Q: The target is the small subunit of a phage terminase, P27 family, from Peptoniphilaceae (possibly one domain of it): MAKLKKETRIKKFIEKLKSFCKDLSEDEETLAMALIEEIAFMKITMEDLKEEVNLNGVITEMTQGEYSISRENPALKSYNTTVQRYNASIKQLDEFLNKNTDINNDEEDRLKSFLVKK
The starting binder is a nanobody, numbered straight along its chain: QVQLQESGGGLVQAGSSLRLACAATGSTSGIRTMGWYRQAPGKQRGMVAIITRGGTTDYADSVKGRFTISRDNAKNTVYLQMNSLKPEDTATYYCHASQSILPFLIPDAEAYWGQGTQVTVSS

Backbone model:
């Protein structure tokens, strides 16, 4: 099977997260999309970094002239850093969606209903 | 506190259908997302399907096209219609409710769980 291009994988994840924005206003969706694009890039980057670590291990050898030395795989450090940023960004998106969907639904929904329908 | 009441599990032959239901009661106003996770013996618990209060859904790839999640917002009840069941679908199915919109992406999201209902699919 052919591996999907990075751009295609990012686009698919953006579309998934965008489906959770359907109840947002246009302005709210615009703000969420900036965060969603960062999240999708980090998600796909993490997958690629994890794959590199799984194939080559957490300790790799680096040739230095006549010697080989063992060191931590640089992809592992990058992965761990990206995971932390990704997790923080996902929480930010979740909080944003919570604030702007179904918040105090009984009162806000009733008011919006009156203003739109009546 | 939220209580989750599951129903609809059972033993069926491959190719059959089942419908699971889960009703949420108690302090439910903060619940944004409900759904189903499953765990087979020796496996990790995994998301099967989720639905937000607004109706947005997501499914595990292994069940897409065969399972459909739906929600009755007035009753705080979610349903999982499971068609074309396979032996690989055999697991304990747990109802799940969360205050997060995206609980399947947040490892430490607070959540409520049902007691589980067994679904067994024989070949």
């Amino acid at each position: 099977m052919a591996k999907l291009k990075k751009e295609t994988r990012i686009k698919k994840f953006i579309e998934k997260l965008k489906s959770f924005c359907k109840d947002l206003s246009e302005d709210e969706e615009t703000l969420a999309m900036a965060l969603i694009e960062e999240i999708a890039f980090m998600k796909i980057t993490m997958e690629d970094l994890k794959e590199e670590v799984n194939l080559n291990g957490v300790i790799t050898e680096m040739t230095q002239g006549e010697y080989s030395i063992s060191r931590e795989n640089p992809a592992l450090k990058s992965y761990n850093t990206t995971v932390q940023r990704y997790n923080a960004s996902i929480k930010q998106l979740d909080e944003f969606l919570n604030k702007n969907t179904d918040i105090n639904n009984d009162e806000e929904d009733r008011l919006k209903s009156f203003l739109v329908k009546k | 506190q939220v209580q989750l009441q599951e129903s609809g599990g059972g033993l069926v032959q491959a190719g059959s259908s089942l419908r699971l239901a889960c009703a949420a009661t108690g302090s439910t106003s903060g619940i944004r997302t409900m759904g189903w996770y499953r765990q087979a013996p020796g496996k990790q618990r995994g998301m099967v399907a989720i639905i937000t209060r607004g109706g947005t859904t997501d499914y595990a790839d292994s069940v897409k096209g065969r399972f459909t999640i739906s929600r009755d917002n007035a009753k705080n009840t979610v349903y999982l219609q499971m068609n074309s069941l396979k032996p690989e679908d055999t697991a304990t199915y747990y109802c799940h409710a969360s205050q997060s919109i995206l609980p399947f992406l947040i490892p430490d999201a607070e959540a409520y769980w049902g007691q589980g209902t067994q679904v067994t699919v024989s070949s």
Structures and binding outcomes here are all computed, not measured, so experiments could disagree.

Step 1 makes four swaps: R32→K, D58→E, Q99→E and F104→L. R32 H-bonds to and packs against the target's N98, D58 forms a salt bridge with its K16, the backbone of Q99 H-bonds to N98, and F104 packs on F20. Keep or toss, going by predicted binding?

A: Toss; predicted binding worsens a lot. The model finds no pose it can trust, so there are no new contacts to read and nothing to say which swap is to blame. The starting design stays the running best.

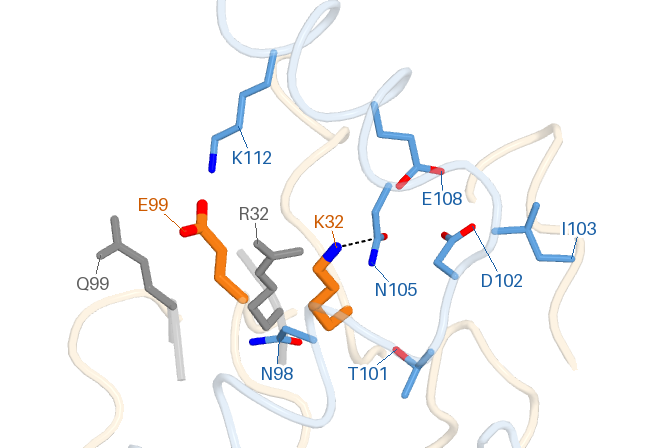
R32→K and Q99→E near the target's N98 and D102, with the old side chains in gray, the new ones in orange and the target in blue. Dashes in these pictures mark polar contacts in a single prediction; the description keeps to bonds found in a majority of the models.

Q: Step 2 goes back to the starting design and tries G55→P, D58→E and L105→M. G55 only grazes the target's K22, D58 has its salt bridge with K16, and L105 packs on F13 and I90. Should this set be avoided?

A: Yes, binding is predicted to drop. Yet the contacts look healthy: P55 still grazes K22, E58 keeps the salt bridge and also packs on K16, M105 adds K16 and L17 to its neighbors, and L102 now packs on D94. The contacts don't explain the loss. Proline's stiffness at 55 is one possibility. The running best is unchanged.

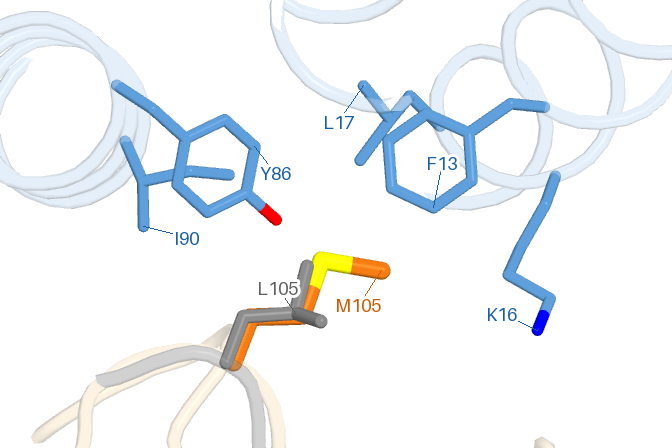
L105→M beside the target's F13, K16, L17 and I90.

Q: Step 3 pairs R32→K with P107→V, again on the starting design. R32 has its H-bond to the target's N98, while P107 has no steady contact. Is this variant a stronger binder than the running best?

A: Yes, it is predicted to be stronger, and it becomes the running best. The new side chains do little directly: K32 just brushes N98 and V107 just brushes N87. The binder reseats itself, though. T56 loses its contacts with the target's S19 and Q99 its backbone H-bond to N98, while L102 gains D94, P103 gains F20 and F104 gains F13. The gain may come from this CDR3 repacking, and the two swaps can't be separated.

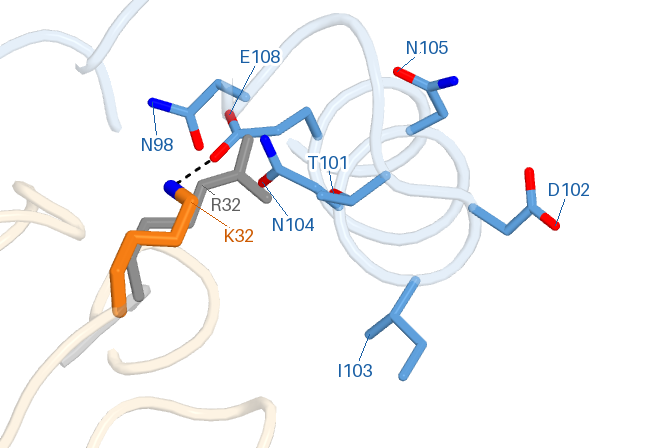
R32→K in CDR1, drawn with the target's N98 and its neighbors.

Q: Step 4 changes four CDR3 residues: Q99→N, S100→H, L105→F and I106→L. Q99 and S100 each lightly touch the target's D94. L105 packs on N87, I90 and K91. I106 packs on M46, V83, Y86 and N87, with a backbone H-bond to N87. Is the set tolerated without loss of affinity?

A: Yes, and predicted affinity even improves, so all four are carried forward. H100 now H-bonds to D94 and packs on it, F105 packs on I90, K91 and D94, and L106 keeps M46, V83 and Y86 but gives up N87. N99 touches nothing steadily. A polar histidine that can carry positive charge plausibly suits the acidic D94, though the four swaps came together.

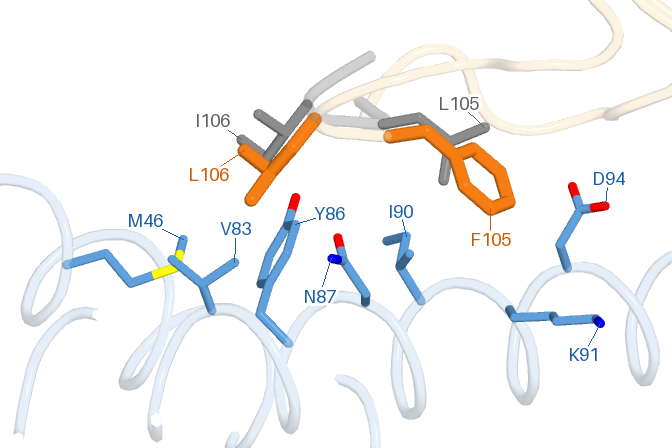
L105→F and I106→L among the target's M46, V83, Y86, I90 and K91.

Q: Step 5 tries I50→L, H100→K, P103→R and F104→M. I50 and P103 both pack on the target's F20, and H100 has D94. F104 packs on F13, K16, L17 and F20, with a backbone H-bond to Y86. Is it correct to say this variant outperforms the running best?

A: Incorrect; predicted binding is about on par, and the running best stays. K100 still packs on D94 but without the H-bond, L50 and R103 lose their contacts, and M104 keeps only F20. As the binder shifts, F105 picks up F13, K16 and L17 while letting go of K91 and D94, and L106 loses M46. F105 taking over from F104 may be why the losses balance out.

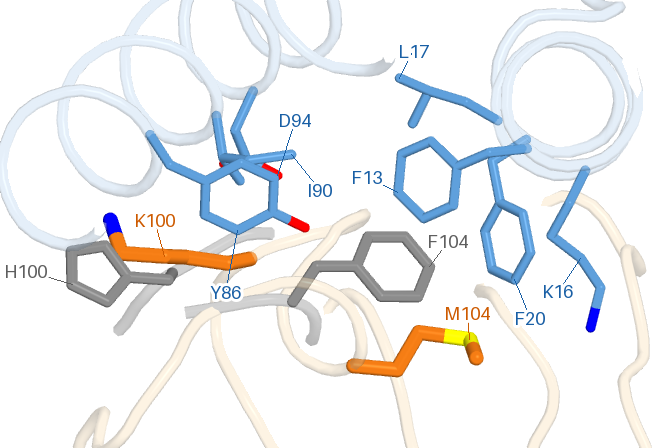
H100→K and F104→M, drawn with the target's D94, F13, L17 and F20.

Q: Step 6 swaps G54→A, T56→N, D58→N and I101→V. G54 has no steady contact, and T56 packs on the target's F20. D58 pairs with K16 and packs on F20. I101 packs on L97 and N98, with a backbone H-bond to D94. Your verdict: a help, a hindrance, or neither?

A: A hindrance, and a large one by prediction; the set is dropped. V101 keeps all of I101's contacts, and K32 now packs on N98. A54 grazes D23, and N56 has only light touches around S19 to D23. N58 H-bonds to S19 and keeps F20, but the salt bridge is gone. An uncharged asparagine can't replace aspartate's charge opposite K16, which is a likely part of the loss.

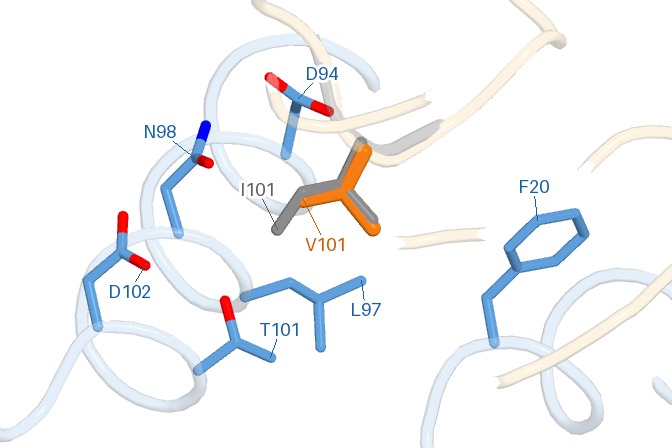
I101→V beside the target's D94, L97 and N98.

Q: Step 7 tries Y59→Q, L102→Q and L106→F on the running best. Y59 brushes the target's K16. L102 packs on F20, L93, D94 and L97, with a backbone H-bond to D94. L106 packs on M46, V83 and Y86. Keep or toss?

A: Toss; predicted binding falls steeply. F106 holds the same three neighbors as L106, and K32 gains N98, but Q59 touches nothing steadily. Q102 packs only on F20 and I90, and its backbone H-bond is lost. Polar glutamine probably fits poorly where leucine sat among greasy side chains.

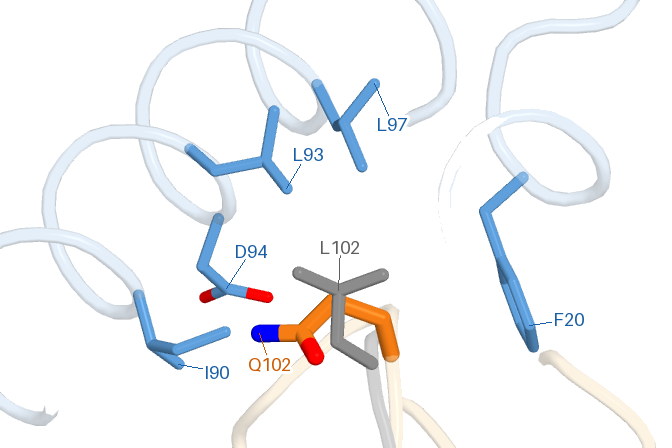
L102→Q among the target's F20, I90, L93, D94 and L97.

Q: Step 8 combines R53→N, G54→H, T56→W and F104→A. R53 and G54 have no steady contact, and T56 packs on the target's F20. F104 has F13, K16, L17, F20 and the backbone H-bond to Y86. Should this set be avoided?

A: Yes, binding is predicted to drop sharply, and the running best stands. The modelled complex is too uncertain to show new contacts. Alanine is far too small to fill the space of F104, which may contribute, but three other swaps came with it.

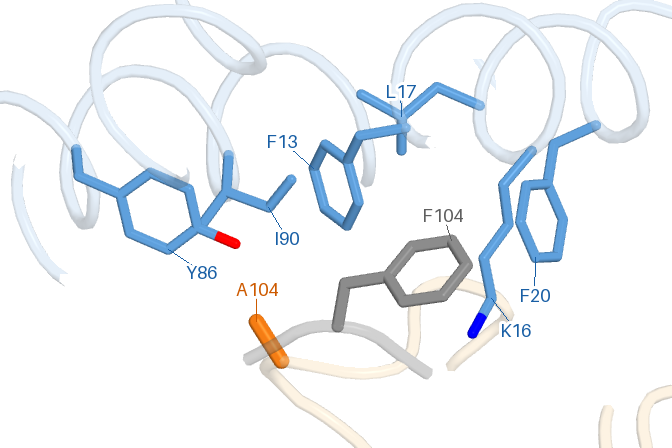
F104→A near the target's F13, K16, L17 and F20.

Q: Step 9 makes two swaps, G54→Y and F105→G. G54 touches nothing steadily; F105 packs on the target's I90, K91 and D94. Is the variant a stronger binder than the running best?

A: No, it is predicted to be much weaker, and it isn't kept. Y54 only grazes D23, and G105 only grazes Y86 and N87. The binder shifts, F104 loses its backbone H-bond to Y86, and L106 loses M46 and V83. Glycine has no side chain to pack with, which likely matters here, though Y54 may share the blame.

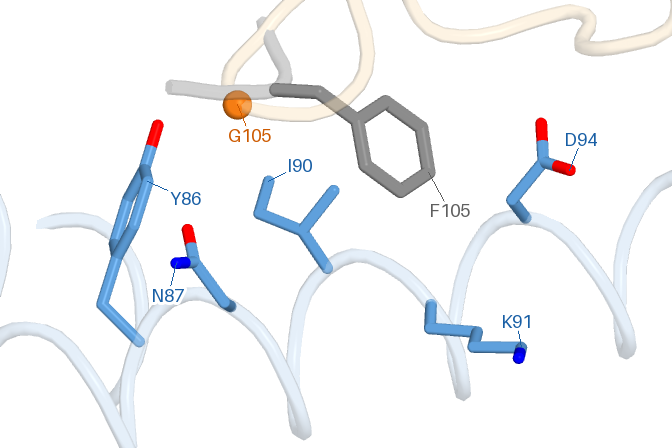
F105→G beside the target's N87, I90, K91 and D94.

Q: Step 10 puts three starting residues back: F105→L, L106→I and V107→P. F105 packs on the target's I90, K91 and D94, L106 on M46, V83 and Y86, and V107 has no steady contact. Is that tolerated without loss of affinity?

A: No, some affinity is predicted to be lost, so the running best keeps its F105, L106 and V107. L105 packs on F13 and I90, I106 on K91 and D94, and P107 on N87. T56 gains S19 and the backbone of N99 H-bonds to N98, but L102 loses D94, P103 loses F20 and F104 loses F13. Leucine offers less surface than phenylalanine at 105, one plausible cause among three swaps.

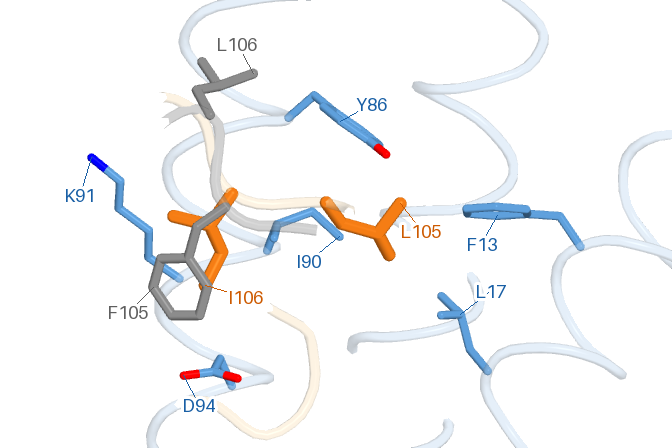
F105→L and L106→I near the target's F13, I90, K91 and D94, with the old binder laid onto the new pose.

Q: Step 11 tries I50→L, T56→K, I101→Y and L102→H. I50 and T56 pack on the target's F20. I101 packs on L97 and N98, L102 on F20, L93, D94 and L97, and both make backbone H-bonds to D94. Does this variant outperform the running best?

A: No, it underperforms by a wide margin in the predictions and is set aside. The model can't place it reliably, so the new contacts are unknown. Polar histidine in L102's greasy surroundings is a likely problem, but no single swap can be blamed.

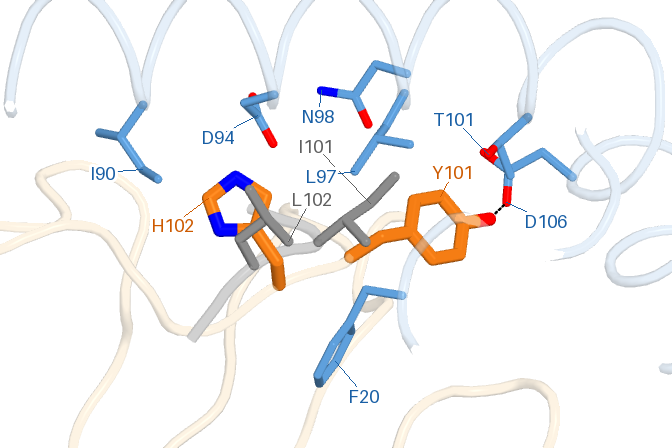
I101→Y and L102→H around the target's F20, D94, L97 and N98.

Q: Step 12 swaps D58→E, N99→Q, P103→V and F104→G. D58 has its salt bridge with the target's K16 and packs on F20, where P103 also packs. N99 has no steady contact. F104 has F13, K16, L17, F20 and the backbone H-bond to Y86. Help, hindrance, or neither?

A: A hindrance, by prediction, and the running best holds. E58 keeps the salt bridge but not F20, Q99 grazes D94 and N98, and V103 and G104 touch nothing steadily. F105 again moves onto F13, K16 and L17, leaving K91 and D94, while I50 loses F20. Without a side chain at 104, F105's move may not be enough to compensate.

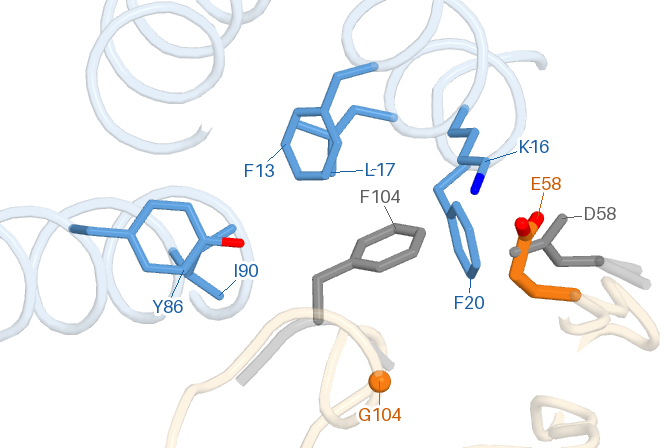
D58→E and F104→G near the target's K16, F13, L17 and F20.

Q: Step 13 tries R53→Y, D58→E and P103→T. R53 has no steady contact, D58 has its salt bridge with the target's K16 and packs on F20, and P103 packs on F20. Keep or toss?

A: Keep; predicted binding improves, and this is the new running best. E58 holds the salt bridge and packs on K16, while Y53 and T103 make no steady contact. The shift matters more: F105 gains F13 and K16, L102 gains L17, and F104 gives up F13, L17 and F20. Seating F105 among those residues may explain the gain, but which swap brings it about is unclear.

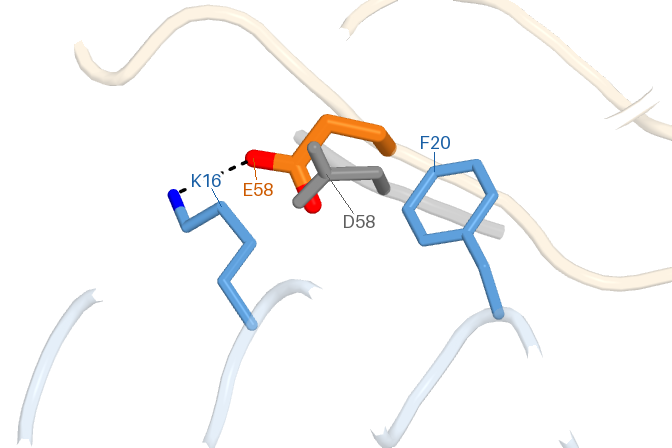
D58→E facing the target's K16 and F20.

Q: Step 14 builds on that with T56→I, N99→G and F105→P. T56 packs on the target's F20, and N99 grazes D94 and N98. F105 now packs on F13, K16, L17, F20 and I90, with a backbone H-bond to Y86. Should this set be avoided?

A: Yes, binding is predicted to drop severely, and nothing is carried forward. I56 still packs on F20 and G99 still grazes N98, but P105 barely meets Y86, and L102 loses L17. Proline lacks the aromatic ring that filled this spot, the likeliest reason given how much contact disappears.

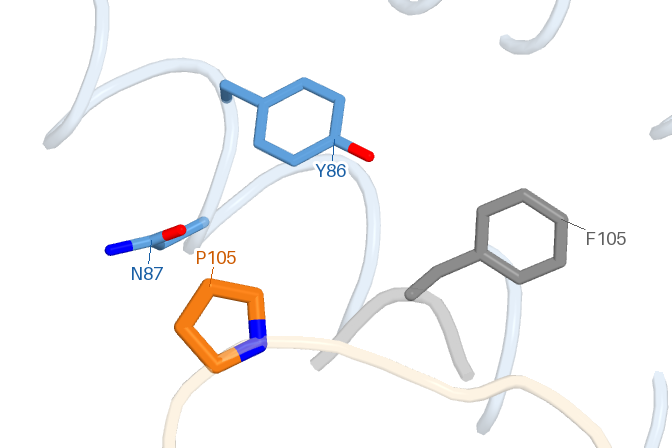
F105→P beside the target's Y86 and N87, with the old binder laid onto the new pose.

Q: Step 15 tries N99→D, L102→V and F104→L. N99 grazes the target's D94 and N98, and F104 grazes F20. L102 packs on L17, F20, I90, L93, D94 and L97, with a backbone H-bond to D94. Is the variant stronger than the running best?

A: No, it is predicted to be weaker, and the running best stays. D99 and L104 keep the light touches of the residues they replace. V102 keeps the backbone H-bond but packs only on D94. Valine is smaller than leucine and probably can't fill the same greasy space.

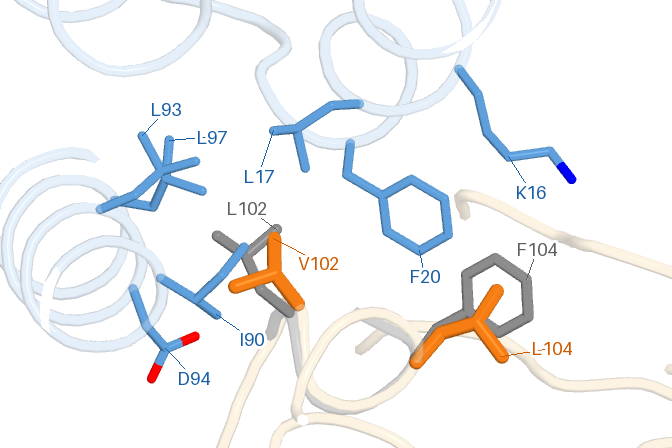
L102→V and F104→L among the target's L17, F20, I90, L93 and L97.

Q: Step 16 makes the swaps Y53→A, T56→G, E58→W and F105→Y. Y53 has no steady contact, T56 packs on the target's F20, and E58 packs on K16 and pairs with it. F105 has F13, K16, L17, F20, I90 and the backbone H-bond to Y86. Is affinity kept?

A: No, a large loss is predicted, and the set is rejected. Y105 holds F13, L17, F20 and the backbone H-bond, but not K16 or I90. A53 touches nothing steadily and G56 only grazes T101. W58 packs on F20 and T101 and H-bonds to F20's backbone. The pose moves: G54's backbone H-bonds to N104 and I101 gains F20, while T52 loses F20 and L102 loses L17. Tryptophan has no charge to pair with K16, a probable part of the loss.

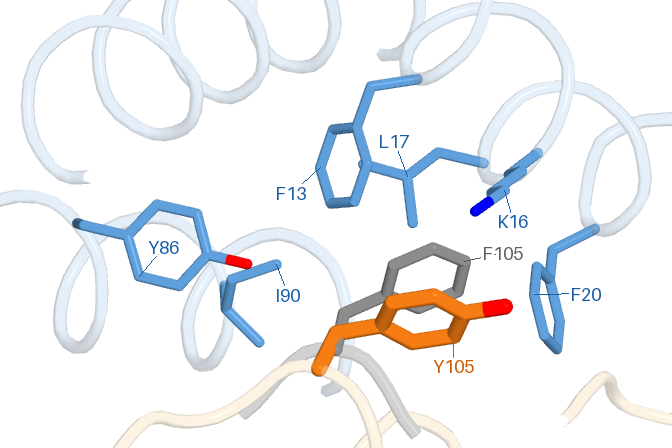
F105→Y among the target's F13, K16, L17, F20 and I90.

Q: Step 17 swaps L106→S and V107→S. L106 packs on the target's N87, I90 and K91; V107 packs on V83 and Y86, with a backbone H-bond to N87. Is it correct that this variant outperforms the running best?

A: Incorrect; it is predicted to underperform, so L106 and V107 stay. S106 only grazes N87 and I90, S107 only grazes N87, and D108 packing on N87 is the one gain. Serine is small and polar, so it probably can't replace the greasy packing of either residue.

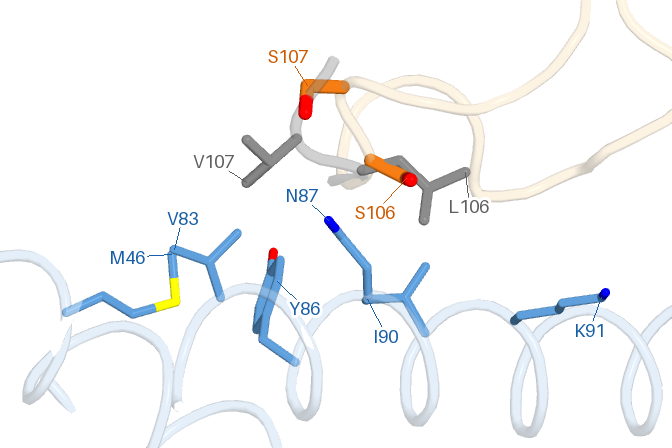
L106→S and V107→S near the target's V83, Y86, N87, I90 and K91.

Q: Step 18 tries K32→N, E58→F and F105→V. K32 grazes the target's N98, E58 has its salt bridge with K16, and F105 has F13, K16, L17, F20, I90 and the backbone H-bond to Y86. Your verdict?

A: A hindrance, and a severe one by prediction. The modelled pose is too unsure to read contacts from. Phenylalanine at 58 removes the charge facing K16, and valine at 105 removes the ring; either could contribute. The running best is unchanged.

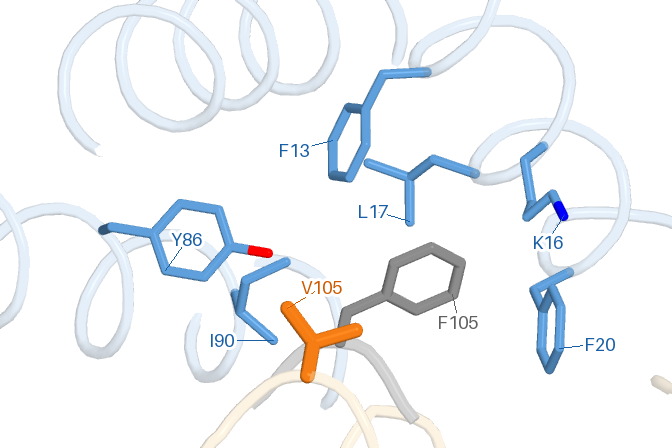
F105→V near the target's F13, L17, F20 and I90, with the variant laid onto the earlier design's pose.

Q: Which design is best overall?

A: The one from step 13, predicted to bind far better than the starting design. It carries K32, Y53, E58, N99, H100, T103, F105, L106 and V107: QVQLQESGGGLVQAGSSLRLACAATGSTSGIKTMGWYRQAPGKQRGMVAIITYGGTTEYADSVKGRFTISRDNAKNTVYLQMNSLKPEDTATYYCHASNHILTFFLVDAEAYWGQGTQVTVSS

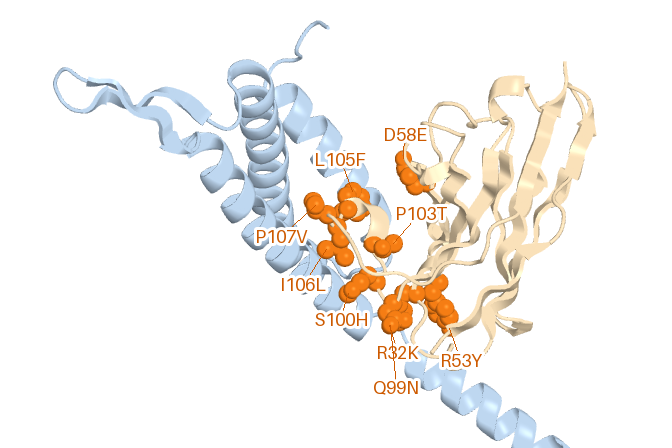
The whole final complex, with the target in pale blue, the binder in pale orange and the side chains that differ from the start as orange spheres.

Q: So what does this target want from a binder?

A: The predictions favor a greasy CDR3 centered on F105 and L102, set against the target's F13, L17, F20, I90 and L97. At 105 they favor a phenylalanine: G, L, P, Y and V each replace it only in sets that do worse. At 102 they favor leucine over Q, H or V, with its backbone H-bonded to D94. L106 and V107 extend the greasy contact toward V83, Y86 and I90, and small polar serines there look unfavorable.

Charge matters at two places. Position 58 wants an acid facing K16; both D and E make the salt bridge, while N, W and F all appear in sets that lose badly. Position 100 suits histidine against D94, and lysine appears in a set that comes out about even.

Around the edge, I50, T52 and T56 pack on F20. Every set that changes T56 or G54 does much worse, which favors leaving both alone, though other swaps always came along. Position 104 looks more flexible once F105 is well seated: methionine appears in the set that breaks even, but A, G and L only in losing ones. Nearly all these swaps were tried in groups, so each lesson is a lean, not a proof.